# A minibinder for Vulcanisaeta carbon monoxide dehydrogenase

The target is carbon monoxide dehydrogenase from Vulcanisaeta, possibly a single domain of it.

Target sequence: MARVHYDGSFEVDKSRDFVYNFLIDPRNIASIIPGVESVDVIDPDNFKVRASMGVGAVKGTINITAKFTEKKPPESAKVVGRGSGMQSTMDFEIGFRLEEPSSGRTKVNWYFDGNVGGLIGSMGARVLDPVAQKIVQDSVEKLRQRLS

Starting binder: DMSKEEVIKEVIETLFALLEIEKKEEGESEEKVENKKKEFKKNVKKMSKKALKELLKMLQELLKEELQ

Backbone model:
């Protein structure tokens, strides 16, 4: 089992209400996941994502089940979920908190916490960290671009 | 050209060196490290030779960085 944590912030020229409504839409969140193949929105709080990912030439399908466990419009929300694939599992929590430093501009503060088990988790943090960090940072960059 | 078994051996040696470094630097218990080693050995045989060669390359680069 290996734990990962990433966080950061960025600003965009969109109102806090706009950013909040964008981020709580599961289709928008799924679209920034590298290798996303499909998203199944069960209801506003529950969704599933299938994505293909790889470590080098090893590719596999990851199936993600996710749920919004907290929504505080227009300020913050949390998603918890579980992913499985490539003989591995991950439990995760993702959160964001929005600030409006000036009218029409939003600061997005985000975090990702994950707990990886199975094959990939058994490789330890030294192996997992650079791979997971790249996936998360690429996703956040795509999110920033979508909101720009 | 390496056989699949030879690649597995090299993957295990390289990964376990990284796990020992992690143990020392993070203060992990011997029990936790041995559990990771056991879990990895259980699953590594299911990987293709191609995937194992790619993993080995990544592990060797990481180990080289740790030893700098």

All structures and binding effects here are predictions, and none is an experimental finding.

## Beside the target's Ser122 and Arg126

Q: In trial 1, is the E26S/K36L/A51V variant predicted to be the better binder?

A: No, it is predicted to be worse. In binder helix 1, Ser26 loses the salt bridge Glu26 made with the target's Arg126. Leu36 in helix 2 keeps lysine's contact with target Ser122, and Val51 in helix 3 newly reaches target Ala57. Binder Ile21 and Glu22 also meet Arg126, but these gains apparently fail to offset the costs. The starting design remains the running best.

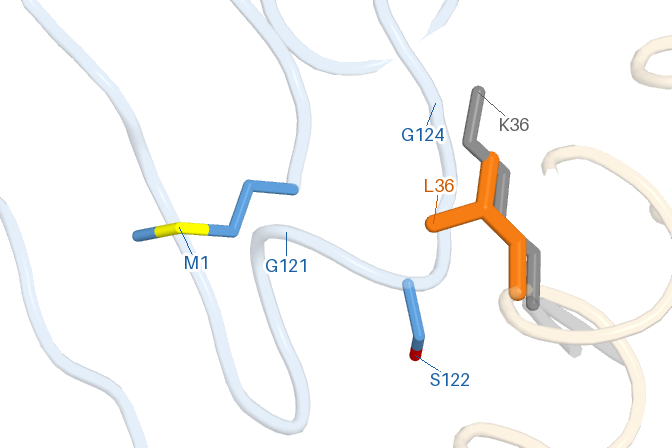
K36L near target Met1, Gly121, Ser122 and Gly124, with the old side chain gray, the new one orange and target residues blue. The close-ups each come from a single predicted structure, whose polar contacts are dashed; the text follows the consensus of the predictions, so the two can differ.

Q: How would E25R/K36E change the binder's engagement with the target in trial 2?

A: It greatly weakens predicted engagement. Arg25 in helix 1 puts a positive charge where glutamate paired with the target's Arg126, so repulsion is a plausible cause. Binder Glu26 loses its bridge too, and Glu22 leaves target Gly124. Glu36 stays against target Ser122 and adds a hydrogen bond to the target's Met1 backbone, but the variant is dropped.

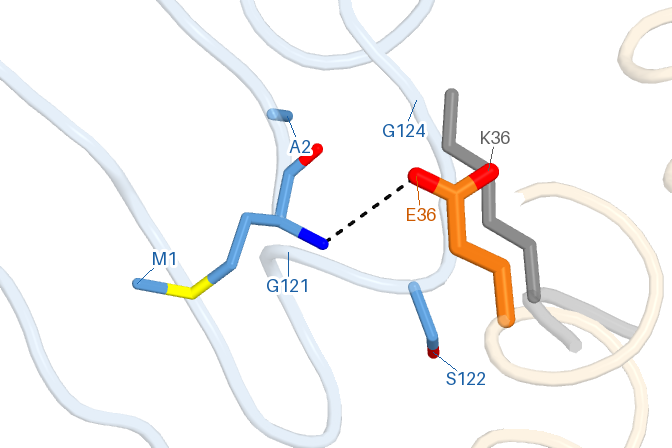
K36E with target Met1, Ala2, Gly121, Ser122 and Gly124.

## Along the target's Met123 to Val127

Q: In trial 3, does E22K/K36Q/F40I help or harm binding?

A: It harms predicted binding severely, leaving no reliable placement on the target. Binder Glu22 in helix 1 hydrogen-bonded to the target's Ala125 backbone, and Phe40 in helix 2 covered target Leu119 and Met123. Lysine cannot accept that bond, and isoleucine offers less nonpolar surface. Either could matter, as could Gln36.

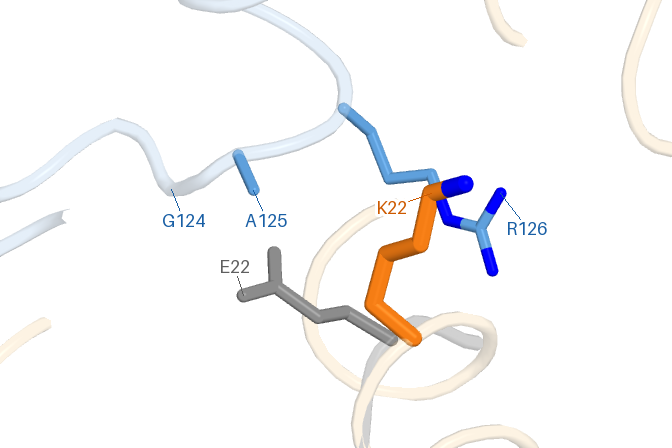
E22K laid onto the earlier pose, beside target Gly124, Ala125 and Arg126.

Q: Would you expect L15F/E22K/L59Q, trial 4, to help this binder engage the target?

A: No, it should hinder engagement greatly, and again no convincing complex emerges. Besides reversing the charge at position 22, it enlarges the helix 1 leucine touching target Met123 and makes the helix 3 leucine against target Val127 polar. E22K is shared with trial 3, which makes it suspect, but it is never tested alone.

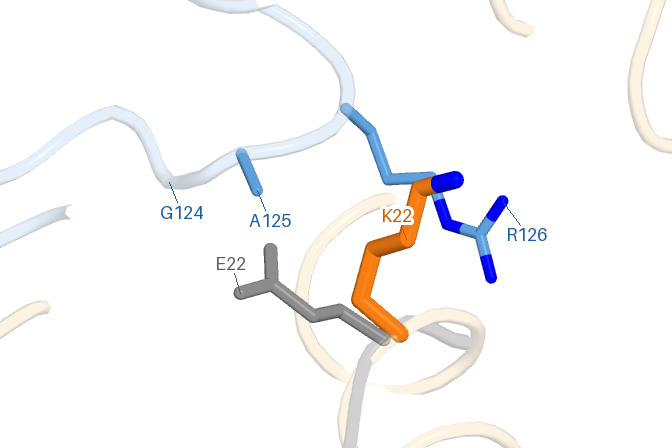
E22K in this variant, overlaid on the earlier pose with target Gly124, Ala125 and Arg126.

Q: Does the L19F/E66Y variant of trial 5 enhance binding?

A: No, it sharply reduces predicted binding, and its placement is uncertain. Binder Leu19 in helix 1 only grazed target Ser122, Met123 and Gly124, yet an aromatic ring may not fit there. Tyr66 removes the charge with which helix 3 paired with target Arg126. The starting design still stands.

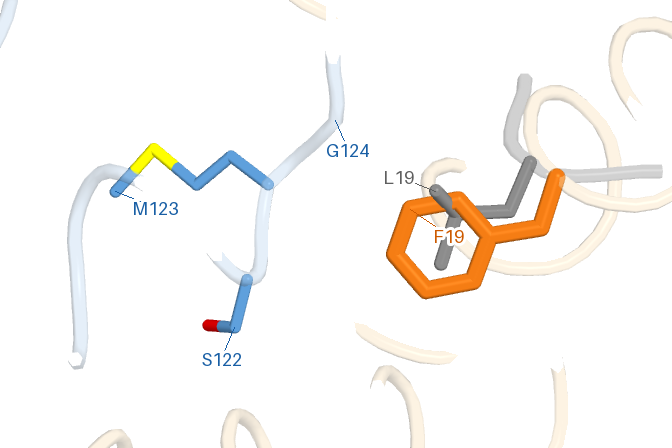
L19F beside target Ser122, Met123 and Gly124.

## Helix 2 and the target's Gln87

Q: Is K36N/N43E predicted to be the better binder in trial 6?

A: Yes, it is predicted to be better and becomes the running best. Binder Asn43 simply lay against target Leu119. The longer Glu43 keeps that contact and adds hydrogen bonds with target Gln87, including one involving backbone, which plausibly explains the gain. Asn36 retains target Ser122, while binder Ile21 and Glu22 reach target Arg126. Neither replacement can take sole credit.

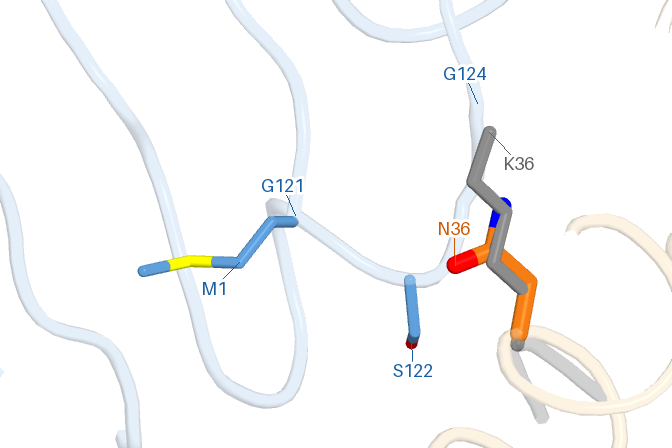
K36N with target Met1, Gly121, Ser122 and Gly124.

Q: How would E26F/E43Y change engagement in trial 7?

A: Predicted engagement is about unchanged, so the running best stays. Binder Phe26 lies against target Arg126 instead of pairing with its charge, and Glu25 also loses its bridge, although Glu22 gains a hydrogen bond to that arginine's backbone. Tyr43 trades hydrogen bonds for contact across target Gln87, Gly118 and Leu119. Broad aromatic surfaces may compensate for the lost polar interactions.

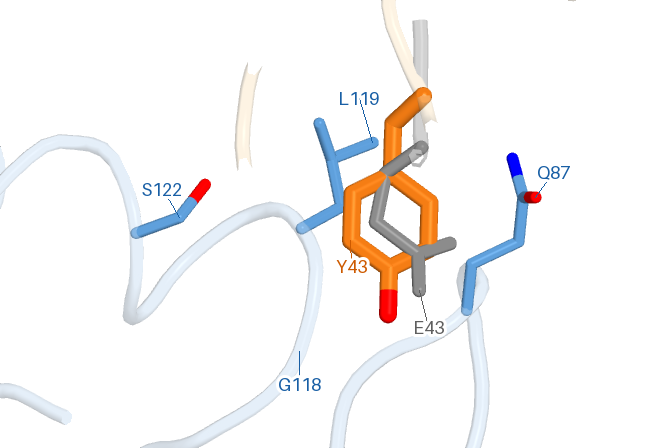
E43Y with target Gln87, Gly118, Leu119 and Ser122.

Q: Put plainly, does E25L/K46E/M47Y help or harm in trial 8?

A: It does great harm to predicted binding, and the binder sits differently. Leu25 cannot form a salt bridge and only skims target Arg126. Glu46 in helix 2 loses lysine's contact with target Gln87. In the following binder loop, Tyr47 keeps methionine's contact with target Leu119, bonds to its backbone and reaches Gly118, but these additions do not rescue the variant.

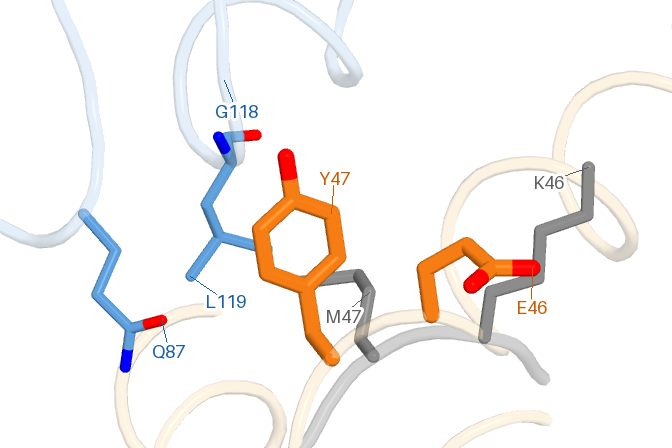
M47Y and K46E near target Gln87, Gly118 and Leu119, with the old binder laid onto the new pose.

## Helix 3 and the target's Ala57 loop

Q: Would you expect E22D/E54A to help engagement in trial 9?

A: No, predicted engagement seems unaffected, and neither replacement is kept. The shorter binder Asp22 gives up target Gly124 and the Ala125 backbone bond but forms a salt bridge with Arg126, apparently an even exchange. Ala54 in helix 3 still touches target Ala57, suggesting that contact needs no charge, and binder Leu55 reaches target Val58.

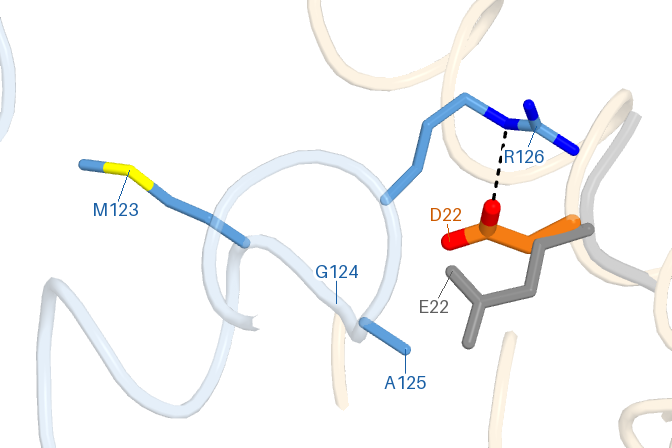
E22D beside target Met123, Gly124, Ala125 and Arg126.

Q: In trial 10, does K32R/E43Q/M58E enhance binding?

A: Yes, it enhances predicted binding, and all three replacements enter the running best. Binder Met58 in helix 3 touched only target Gly56. Glu58 also reaches Ala57 and hydrogen-bonds to its backbone, the likeliest source of the gain, while binder Glu54 leaves that residue. Gln43 preserves the bonds with target Gln87, and Arg32 in helix 2, like lysine, only brushes target Met1.

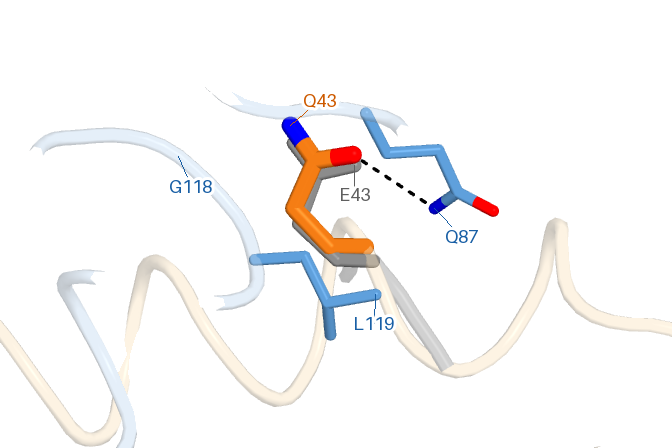
E43Q with target Gln87, Gly118 and Leu119.

Q: Is R32E/E39D/E58D, trial 11, predicted to be the better binder?

A: No, it is predicted to be far worse. Binder Asp58 keeps the bond to target Ala57 but loses its snug fit against the loop. Asp39 in helix 2 leaves target Gly118 and scarcely reaches Ser122. Glu32 has no lasting contact, and binder Leu59 loses target Val127. The shortened acids suggest that reach matters even when charge is preserved.

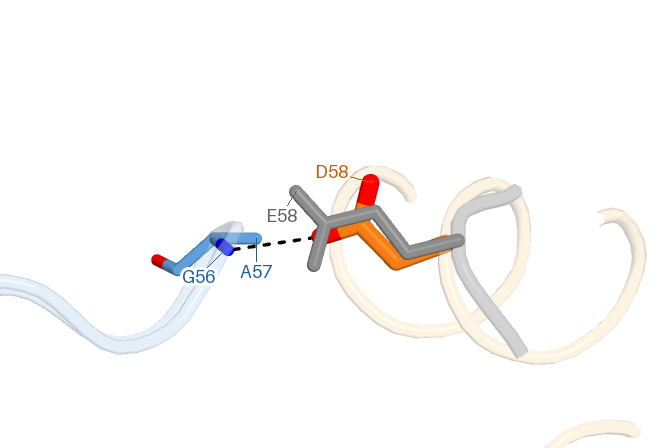
E58D beside target Gly56 and Ala57.

## Around the target's Leu119 and Met123

Q: How would L19M/Q43S/L55E change engagement in trial 12?

A: It weakens predicted engagement drastically, with no dependable binding arrangement. Glu55 introduces charge where a helix 3 leucine met the target's nonpolar Met123. Ser43 is probably too short to reproduce glutamine's bonds with target Gln87. The effect of the milder Met19 cannot be separated from these.

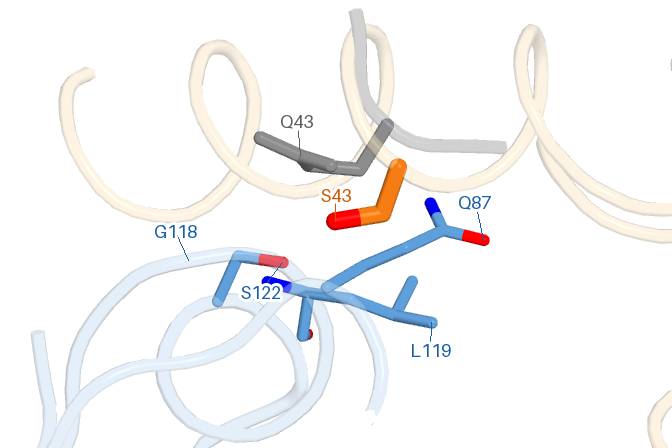
Q43S laid onto the earlier pose, with target Gln87, Gly118, Leu119 and Ser122.

Q: Does E26D/R32T/M47Q help or harm in trial 13?

A: Neither, really: predicted binding is comparable, and the running best stays. Binder Asp26 keeps the bridge to target Arg126, and Thr32 remains at the fringe of target Met1. Gln47 keeps methionine's contact with target Leu119 and adds a hydrogen bond to Gln87, without any net gain for the variant.

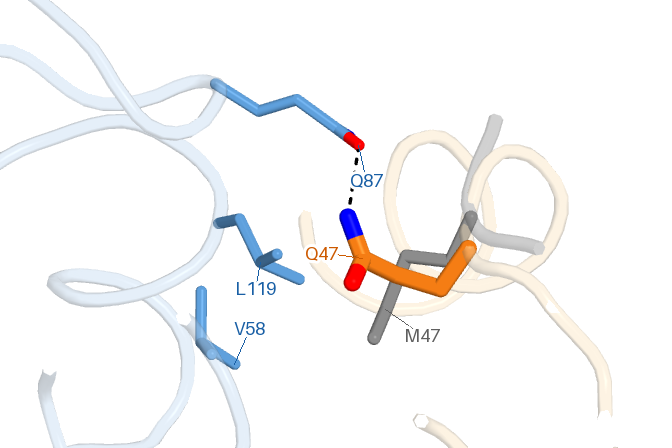
M47Q with target Val58, Gln87 and Leu119.

Q: Would you expect R32Y/F40M/Q43Y to help engagement in trial 14?

A: No, it should hinder engagement severely, and the binder cannot be placed reliably. Tyr43 was tolerated alongside Phe26 in trial 7, so suspicion falls more on Met40, which removes the ring covering target Leu119 and Met123. Tyr32 or the combination could also be responsible.

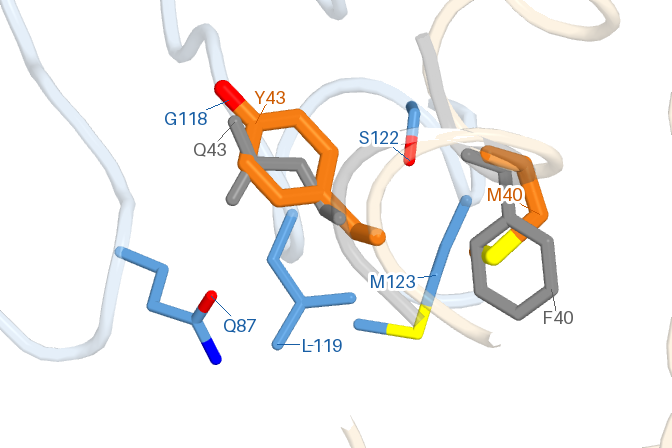
Q43Y and F40M with target Gln87, Gly118, Leu119, Ser122 and Met123.

Q: Does I21Y/N36Q/Q43L enhance binding in trial 15?

A: No, it greatly reduces predicted binding. Binder Leu43 touches target Gly118 and Leu119, but its side chain cannot hydrogen-bond, and Gln87 is lost. Asn36, by now bonded to the target's Met1 backbone, becomes a glutamine that loses this bond and only grazes Ser122. Tyr21 leaves target Arg126, binder Glu25 loses its bridge, and Leu59 leaves target Val127. The damage appears widely spread.

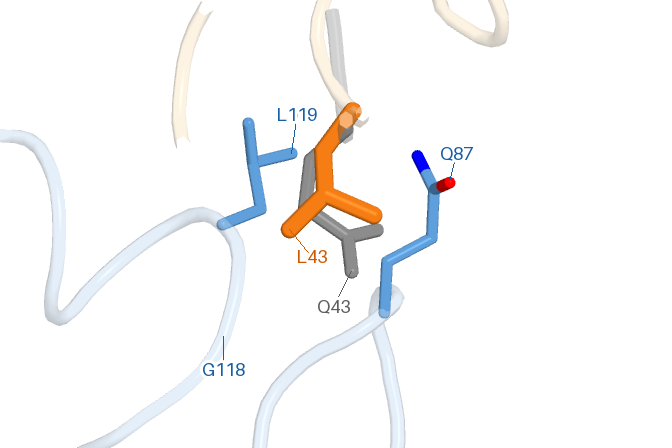
Q43L with target Gln87, Gly118 and Leu119.

Q: In trial 16, is L15V/E26D/Q43E predicted to be the better binder?

A: Yes, it is predicted to be better and becomes the running best. The smaller binder Val15 still touches target Met123, while Leu19 now meets it too and Phe40 reaches target Ser122, perhaps reflecting a closer fit. Asp26 keeps its bridge to target Arg126, and Glu43 keeps its bonds with target Gln87 while adding Gly118. Binder Ile21 and Glu22 lose some contact. No single replacement is isolated.

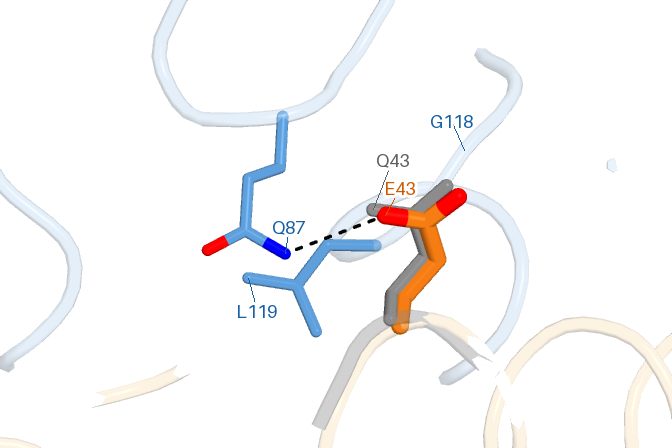
Q43E with target Gln87, Gly118 and Leu119.

Q: How would F40W/A51Y/E58Q change engagement in trial 17?

A: It greatly weakens predicted engagement, leaving the complex unresolved. Binder Trp40 may be too large for phenylalanine's place against target Leu119, Ser122 and Met123. Tyr51 adds bulk near target Ala57, while Gln58 removes the charge from the side chain bonded to that backbone. The running best is retained.

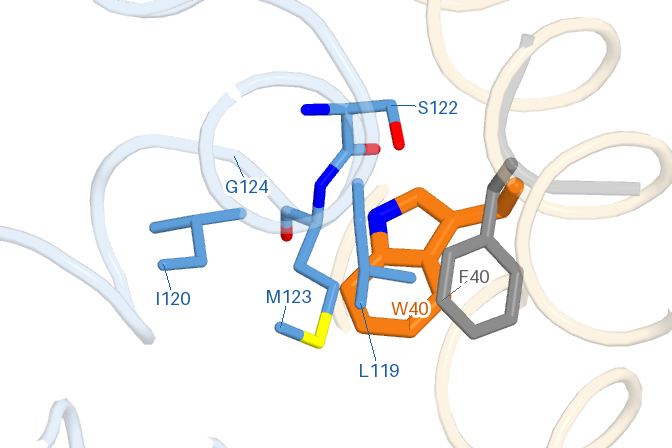
F40W laid onto the earlier pose, with target Leu119, Ile120, Ser122, Met123 and Gly124.

## What this target wants

The best design overall comes from trial 16. It carries L15V/E26D/K32R/K36N/N43E/M58E relative to the start and is predicted to bind far better, with a confidently modelled interface.

Final binder: DMSKEEVIKEVIETVFALLEIEKKEDGESEERVENNKKEFKKEVKKMSKKALKELLKELQELLKEELQ

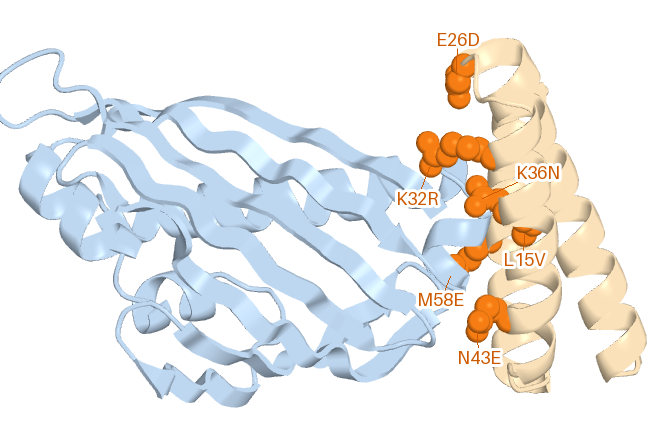
The final complex, with the target pale blue, the binder pale orange and side chains that differ from the start as orange spheres.

The predictions favor nonpolar cover for the target's Leu119, Met123 and Val127, supplied by binder Val15, Leu19, Phe40, Met47, Leu55, Leu59 and Leu62. Every variant replacing Phe40, or making position 55 or 59 polar, fares far worse, though always with other replacements present.

Around the target's Arg126, they favor acids at binder positions 25, 26 and 66, with Glu22 bonding to the neighboring Ala125 backbone. Position 26 accepts either acid, and phenylalanine in one combination.

At the edges, they favor polar side chains of suitable reach: binder Glu43 or Gln43 for target Gln87, Glu58 for the Ala57 backbone, Glu39 for Gly118 and Ser122, and Asn36 for Ser122 and the Met1 backbone. Binder Arg32 also bonds to that backbone in the final model, but sits near the like-charged target Arg3.

The predictions argue against positive charge at binder positions 22 and 25, shortening the acids at 39 and 58 together, and added bulk near the target's Met123. Because replacements always come in groups, each of these preferences remains an inference.